Fitting a minibinder to an NLR family protein

How does a small protein cover a patch of leucines and phenylalanines while also accommodating the lysines, arginine and histidine beside it? Oily groups tend to hide from water, whereas charged and polar groups give up their water at a cost. This is the problem posed by a site on NLR family CARD domain-containing protein 3-like, from Eupercaria.

The target sequence, which may be one domain of the protein, is: MFHCHTNRNTEVVKDFLRDRSALTLGCFLFRAMMKSLDSKNGHLDLFVRFLHGLSLKSNQRLLAGLLGQTDNSPEIQIQRAINNLKRLNSYKISNSDDISSRYISPDRSINIFHCLTEMNDHSVHQEIQEFLKSENRSEKELSEIQCSALAYMLQMSEEVLDELDTQKYNTSHQGKQRLIPAVRNCRKARRKT

The starting binder, with 63 residues and two helices, is: SRERAKAIRFMELFELSIRLMDEADDLYEELEENGEDPDKNARYRAIMQELDRIAAQMIALLQ

Computed backbone of the complex, before any changes:
Amino acid sequence: MFHCHTNRNTEVVKDFLRDRSALTLGCFLFRAMMKSLDSKNGHLDLFVRFLHGLSLKSNQRLLAGLLGQTDNSPEIQIQRAINNLKRLNSYKISNSDDISSRYISPDRSINIFHCLTEMNDHSVHQEIQEFLKSENRSEKELSEIQCSALAYMLQMSEEVLDELDTQKYNTSHQGKQRLIPAVRNCRKARRKT
Amino acid sequence: SRERAKAIRFMELFELSIRLMDEADDLYEELEENGEDPDKNARYRAIMQELDRIAAQMIALLQ
């Protein structure tokens, strides 16, 4: 059992939670997510999602009162994790940096969306709903990751779209491919078969 | 304090889980690429079981 009742133990707690290495919630969650994205399958997805939900709970129940309002506080680290997930969820394939250039499969993209939900951030869900209500879907650029989230939401939704013409969406070829399952659930696509 | 000890233990378990996830993923990739290896397969399953136990411990610390 690790003890926290001396000046030395206090220093160990500060070192353990300091945002300088892999010792903060934000750093731990980022490392976990990046490892799952590098994985060839989804065997880590559920545990990574669990860690995101648990980090929010731990802040609410255990950590918030202990660390104060520093840059390493659990509250700030949770917001960092949310922001990192949003960056991953909205970026395009590019050759600029590791996050923005990383290929993220449809299943991994959906897990990013689930992690945001576990952390009680619904901004991506709201953006997709606003996109679906818009009259000109060609104006908003969708990342491949966003296309996976959109397709997932349409498949889980009780609402059925009248049509979904993937060629009119402002996204890459891969993004349009990710929308194909949702096309099969639309009224016009279902009637054409 | 008791609450500080729980916070330190929680963060230790959190970090340990990430290190075990790293090892499990490396083992999974090796098993896919090189075929069956009973020792690696046993280690992989042991890690996945340990992650479940760590999850239970972390949940208990929040009670």
């Amino acid at each position: 059992m690790f003890h926290c009742h001396t000046n030395r133990n206090t220093e160990v707690v500060k070192d353990f939670l300091r945002d300088r290495s892999a010792l903060t919630l934000g750093c731990f969650l980022f490392r976990a997510m990046m490892k799952s994205l590098d994985s060839k399958n989804g065997h880590l997805d559920l545990f990574v999602r669990f860690l995101h939900g648990l980090s929010l709970k731990s802040n609410q129940r255990l950590l918030a009162g202990l660390l104060g309002q520093t840059d390493n506080s659990p509250e700030i680290q949770i917001q960092r994790a949310i922001n990192n997930l949003k960056r991953l969820n909205s970026y395009k394939i590019s050759n600029s940096d590791d996050i923005s250039s990383r290929y993220i499969s449809p299943d991994r993209s959906i897990n990013i969306f689930h992690c945001l939900t576990e952390m009680n951030d619904h901004s991506v869900h709201q953006e997709i709903q606003e996109f679906l209500k818009s009259e000109n879907r060609s104006e908003k650029e969708l990342s491949e990751i966003q296309c996976s989230a959109l397709a997932y939401m349409l498949q889980m939704s009780e609402e059925v779209l009248d049509e979904l013409d993937t060629q009119k969406y402002n996204t890459s070829h891969q993004g349009k491919q990710r929308l194909i399952p949702a096309v099969r659930n639309c009224r016009k696509a279902r009637r054409k078969t | 304090s008791r609450e500080r000890a729980k916070a330190i233990r929680f963060m230790e378990l959190f970090e340990l889980s990430i290190r075990l996830m790293d090892e499990a993923d490396d083992l999974y990739e090796e098993l896919e690429e090189n075929g069956e290896d009973p020792d690696k397969n046993a280690r992989y399953r042991a890690i996945m079981q340990e992650l479940d136990r760590i999850a239970a411990q972390m949940i208990a610390l929040l009670q």

All structures and binding effects here are computed, and none is measured. Each trial makes one or more replacements in the best design so far and is compared with that design.

Do Phe14Arg, Glu32Met and Leu62Lys together hurt or help binding? They are predicted to hurt greatly, and the starting design stays. In that design, binder Phe14 sits among target Leu25, Phe28, Leu29 and Leu51, while binder Leu62 rests against target Leu54, Lys57, Ser58 and Leu62. Binder Glu32 only grazes target Lys40. The variant cannot be placed reliably on the target. Putting positive charges at two hydrophobic contacts is a plausible cause, though their effects cannot be separated.

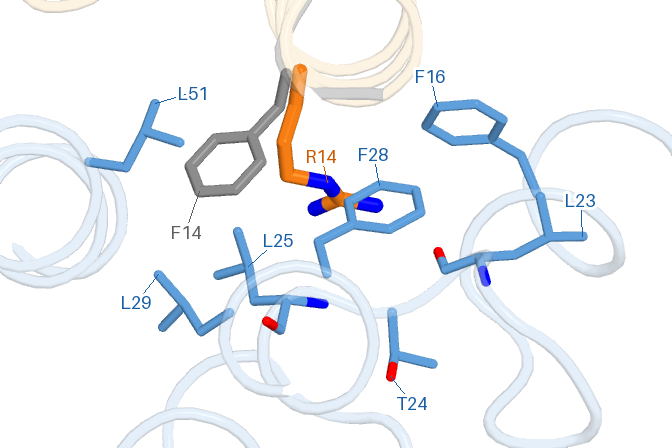
Phe14Arg is overlaid on the earlier pose, with the old side chain gray, the new one orange, and target residues including Leu25, Phe28 and Leu29 blue. In every panel, a dashed line is a polar contact in that particular model; a bond that most other predictions lack is treated as absent in the text.

Does the variant with Phe10Thr, Tyr28Glu and Met58Tyr bind more tightly or more loosely? Much more loosely, according to the prediction, so it is set aside. Binder Phe10 and Met58 both touch target Leu54, and binder Tyr28 lies against target His43 and hydrogen-bonds to Asn41. No dependable bound structure emerges for the variant. Removing aromatic rings from separate parts of the first helix may cost more than a new ring on the second can repay.

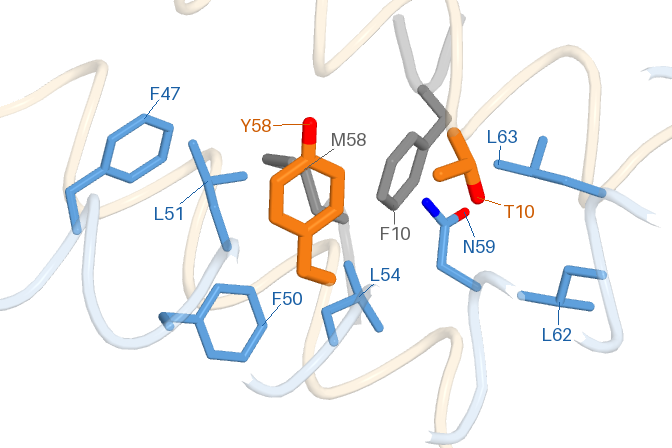
Met58Tyr and Phe10Thr are shown with target Phe50, Leu51, Leu54 and Leu62.

Is binding lost with Leu51Glu? Yes, predicted binding declines sharply, and the leucine stays. Binder Leu51, on the second helix, leans on the ring of target Phe47. The variant's placement is uncertain, but a carboxylate is a poor partner for an aromatic face and probably pays heavily for being shielded from water there.

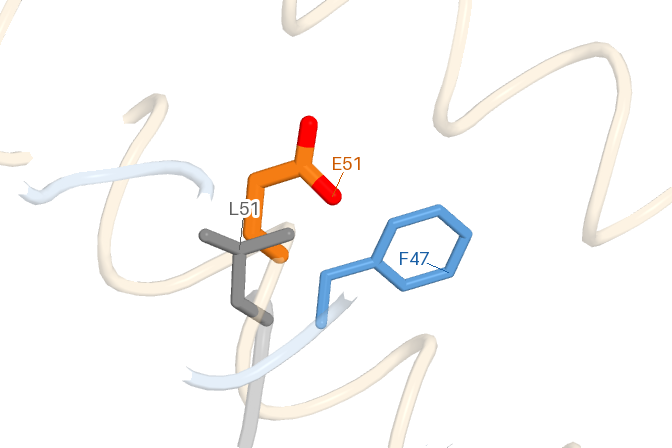
Leu51Glu is shown beside target Phe47.

Is the combination of Arg4Gly, Tyr28Ala and Ile59Phe affinity-enhancing, affinity-reducing or neutral? It is computed to be strongly affinity-reducing and is dropped. Beforehand, binder Arg4 touches target Leu66, binder Tyr28 meets the target loop at Asn41 and His43, and binder Ile59 touches target Phe50. Alanine cannot supply the tyrosine's ring or hydrogen bond, and phenylalanine might crowd its neighbor. Without a trustworthy pose for the variant, both remain possibilities.

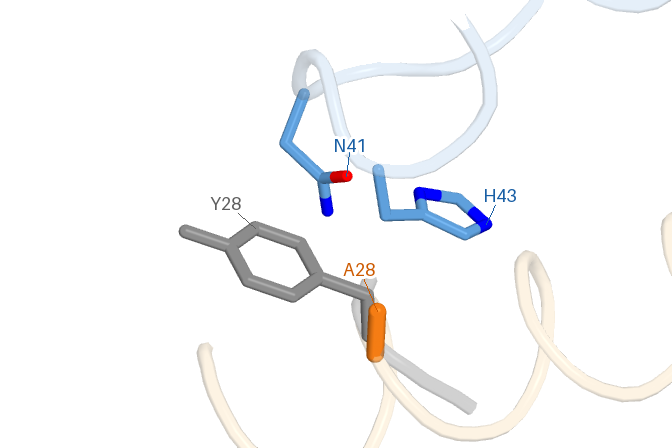
Tyr28Ala is shown with target Asn41 and His43.

What do Phe14Asn, Ile18Val and Glu29Ala mean for target engagement? Much weaker engagement is expected, so none is kept. Binder Phe14 and Ile18, a helical turn apart, both contact target Phe28, while binder Glu29 hardly reaches target Lys40. The variant has no convincing bound arrangement. A small polar amide next to a shortened branch probably leaves this hydrophobic surface poorly covered.

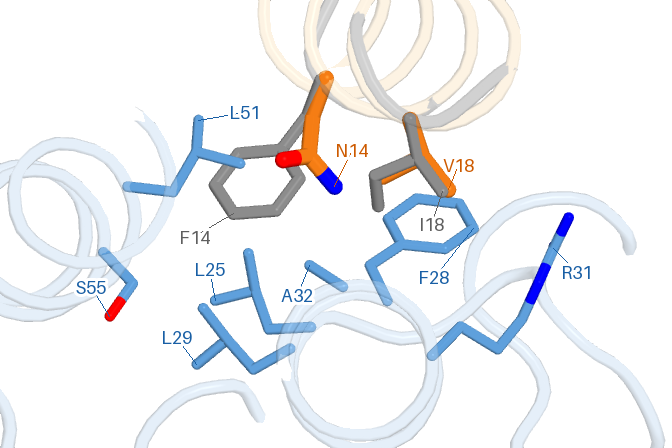
Phe14Asn and Ile18Val are overlaid on the earlier pose near target Leu25, Phe28 and Arg31.

Does Glu15Phe hurt or help? It hurts modelled binding badly, and the glutamate stays. Binder Glu15 lies against target Phe28, so another ring might seem a natural partner. Yet the variant cannot be positioned with confidence, and the original contact does not explain why.

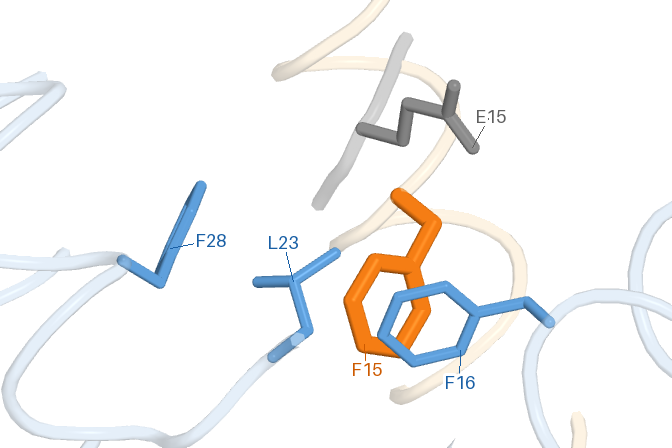
Glu15Phe is shown with target Phe16, Leu23 and Phe28.

Does the Asp25Asn variant bind more tightly or more loosely? It is predicted to bind far more tightly and becomes the best design so far. Binder Asp25, on the first helix, forms a salt bridge with target Lys35 and hydrogen bonds with Ser39 and His43. Asn25 keeps the bond to His43, still touches Ser39, and trades the salt bridge for a hydrogen bond to the backbone of Lys35.

Asparagine is nearly the same size as aspartate, but its amide can donate hydrogen bonds and is cheaper to bury, which may suit the entrance to this target loop. Other contacts change too: binder Glu15 gains a salt bridge with target Arg31, binder Ile18 reaches target Ala32 and Lys35, and binder Asp26 loses its salt bridge with that lysine.

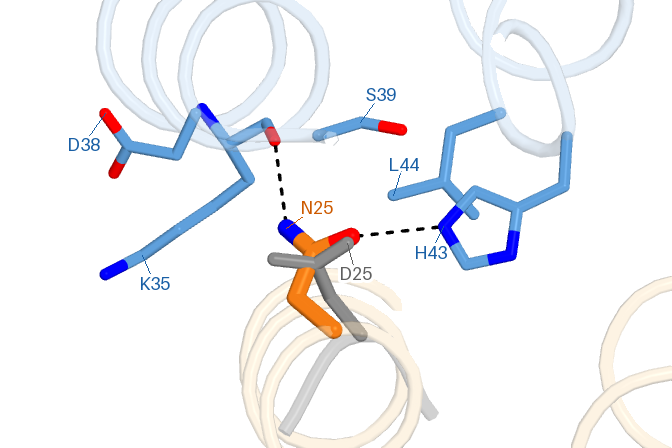
Asp25Asn is shown with target Lys35, Ser39, His43 and Leu44.

Is binding lost with Phe14Tyr, Ile18Tyr and Glu29Asp? Yes, computed binding falls steeply, and the variant is discarded. Binder Tyr14 gains a hydrogen bond to target Ser55 but loses contact with Leu29. Binder Tyr18 keeps target Arg31 and Lys35 but gives up Phe28 and Ala32, while binder Asp29 touches target Lys40 as the glutamate does. The bulkier, more polar tyrosines may fit the hydrophobic surface too poorly for a new hydrogen bond to compensate.

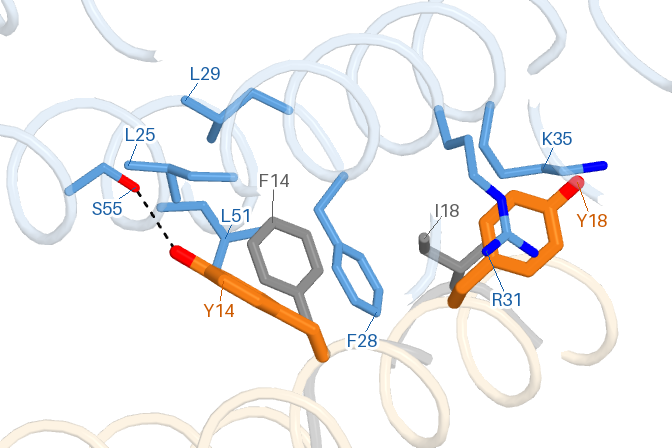
Phe14Tyr and Ile18Tyr are shown with target Phe28, Arg31, Lys35 and Ser55.

Does Glu3His enhance affinity, reduce it or leave it alone? The predicted effect is about neutral, and the replacement is not carried forward. Binder Glu3, near the start of the first helix, just brushes target Leu62. Histidine settles against both target Leu62 and Leu66, but extra contact at this edge apparently adds little.

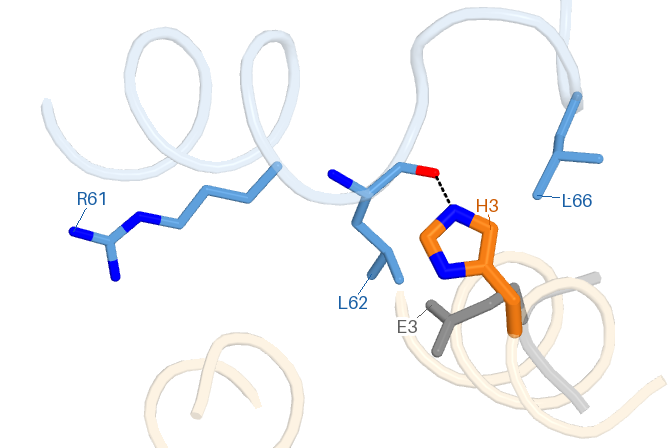
Glu3His is shown with target Arg61, Leu62 and Leu66.

What happens to engagement with Met11Phe, Glu15Ser and Leu62Lys? It is expected to weaken greatly, so the best design so far stands. Binder Phe11 keeps the methionine's contact with target Phe28 but exchanges Leu25 for Phe16 and Leu63. Binder Ser15 loses the salt bridge to target Arg31 and scarcely meets Phe28. Binder Lys62 only skims target Leu54, Lys57 and Ser58, where leucine sits closely. These losses plausibly outweigh the new ring's contacts, although no single replacement can be blamed.

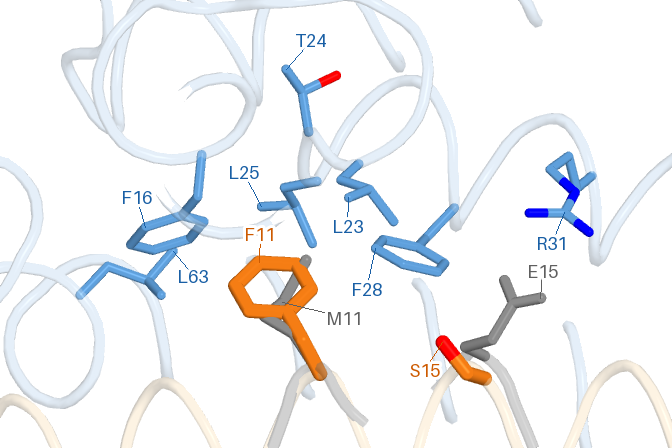
Met11Phe and Glu15Ser are shown with target Phe16, Phe28, Arg31 and Leu63.

Does Phe14Met hurt or help binding? Neither, by the prediction, so it is not adopted from this trial. Binder Met14 retains target Phe28 while losing the ring's contacts with Leu25, Leu29 and Leu51. This suggests that a flexible hydrophobic chain can serve about as well as an aromatic one here.

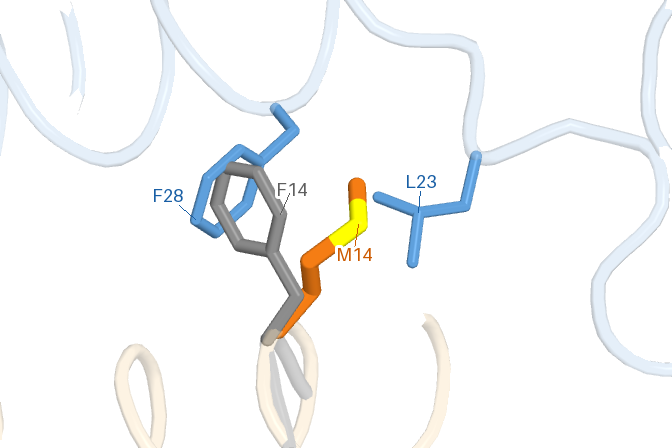
Phe14Met is shown near target Leu23 and Phe28, with the old binder overlaid on the new pose.

With Phe14Met, Glu29Asp and Met58Phe together, is binding tighter or looser? Modelled binding is tighter, and all three join Asp25Asn in the best design so far. Binder Phe58 keeps the methionine's contacts with target Leu51 and Leu54 and adds the rings of Phe28 and Phe50. Binder Met14 touches target Leu23 and Phe28, and binder Asp29 forms a salt bridge with target Lys40. The pose shifts, moving binder Phe10 off target Leu54 and onto Leu63, Leu66 and Leu67.

In effect, an aromatic ring moves from the first helix to the second, where it may fit the target's phenylalanines better. Since Phe14Met alone is about neutral, the gain seems to need at least one of the other replacements, but their shares are unknown.

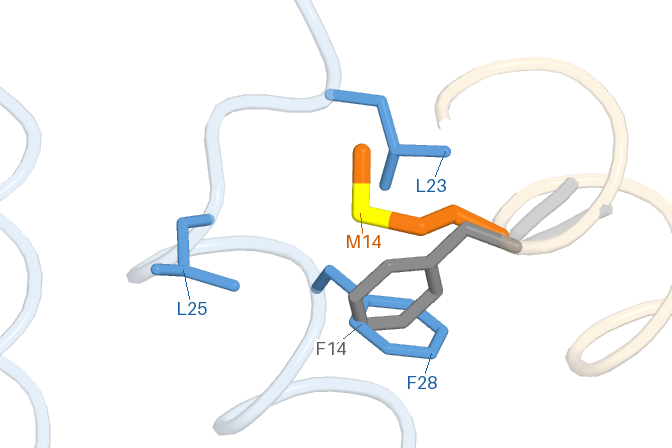
Phe14Met is shown near target Leu23, Leu25 and Phe28, with the old binder overlaid on the new pose.

Is binding lost with Arg4Gly? No, predicted binding is about preserved, though with no gain the arginine stays. In the shifted pose, binder Arg4 only grazes target Gln69, and glycine makes no lasting contact. There seems to be little to lose at this position.

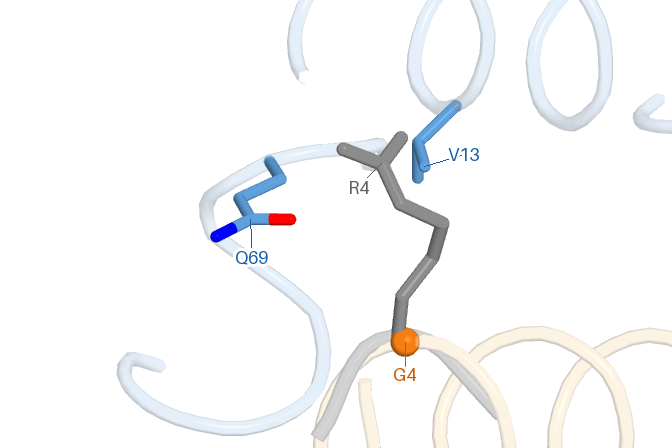
Arg4Gly is shown with target Val13 and Gln69.

Is Met21His affinity-enhancing, affinity-reducing or neutral? It is strongly affinity-reducing in the computation and is left behind. Binder Met21 reaches from the first helix to target Ala32, Lys35, Leu44 and Phe47. The histidine variant yields no reliable complex. Its rigid, polar ring probably cannot fill this largely nonpolar space as methionine does.

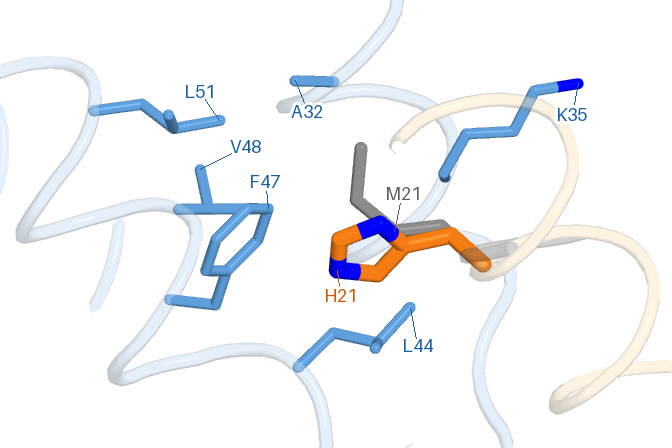
Met21His is overlaid on the earlier pose among target Ala32, Lys35, Leu44 and Phe47.

What does Met11Arg do to engagement? Little change is expected, and methionine is retained. Binder Met11 touches target Leu23, whereas arginine extends to target Leu67 and hydrogen-bonds to its backbone. Binder Leu62 also regains contact with target Leu54. The exchange appears roughly even, perhaps because the long side chain finds a polar partner for its charged tip.

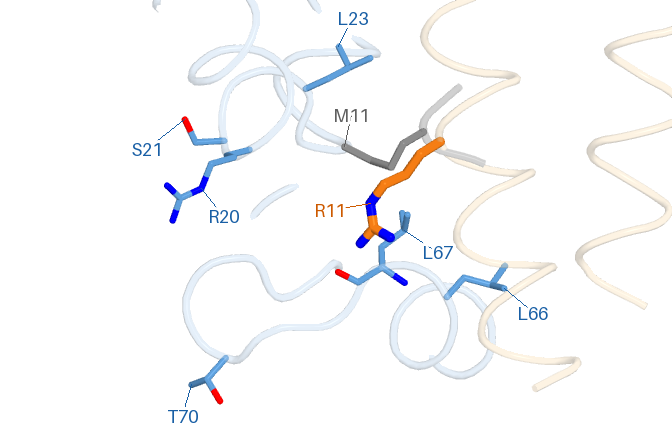
Met11Arg is shown with target Leu23, Leu66, Leu67 and Thr70.

Does Met14Arg hurt or help? It is predicted to hurt binding severely, and Met14 stays. This binder methionine lies against target Leu23 and Phe28, and with arginine there is no credible placement. Unlike position 11, position 14 probably holds the charge against an oily surface with nothing to offset it.

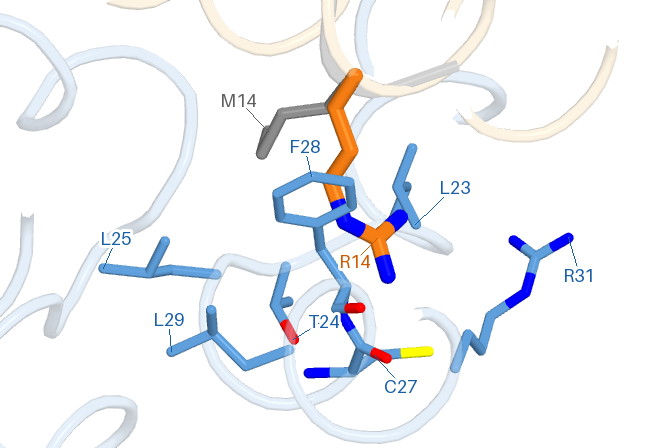
Met14Arg is overlaid on the earlier pose near target Leu23, Leu25 and Phe28.

The best design overall carries Phe14Met, Asp25Asn, Glu29Asp and Met58Phe. It is predicted to bind far better than the start, and its interface is modelled with confidence.

Its sequence is: SRERAKAIRFMELMELSIRLMDEANDLYDELEENGEDPDKNARYRAIMQELDRIAAQFIALLQ

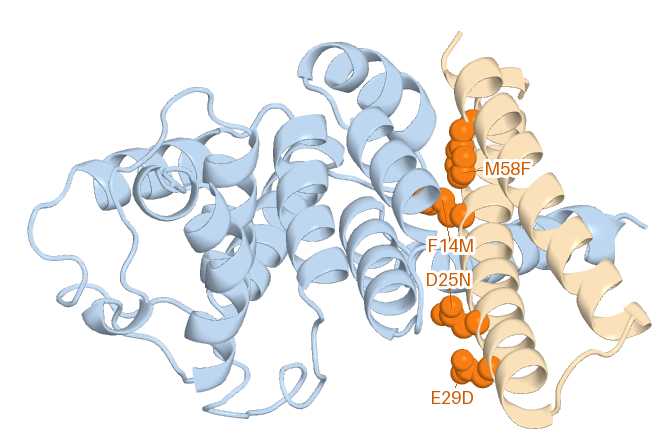
The final complex is shown with the target pale blue, the binder pale orange, and the side chains that differ from the start as orange spheres.

For this target, the predictions favor a hydrophobic face spanning both binder helices. The clearest evidence supports methionine or phenylalanine at binder position 14 against target Phe28, methionine at 21 near target Leu44 and Phe47, and leucine at 51 against Phe47. Binder Phe10, Ile18 and Phe58 extend that face, although they are tested only in combinations. Toward the target loop, the predictions favor a neutral amide at binder position 25, bonding to the Lys35 backbone and His43. Binder Tyr28 lies along this loop and Asp29 pairs with target Lys40, with their separate contributions unresolved.

Binder positions 3, 4 and 11 tolerate the single replacements tried. The predictions argue against arginine at 14, histidine at 21, glutamate at 51 and phenylalanine at 15, and against assuming that an added ring, hydrogen bond or salt bridge must improve a design.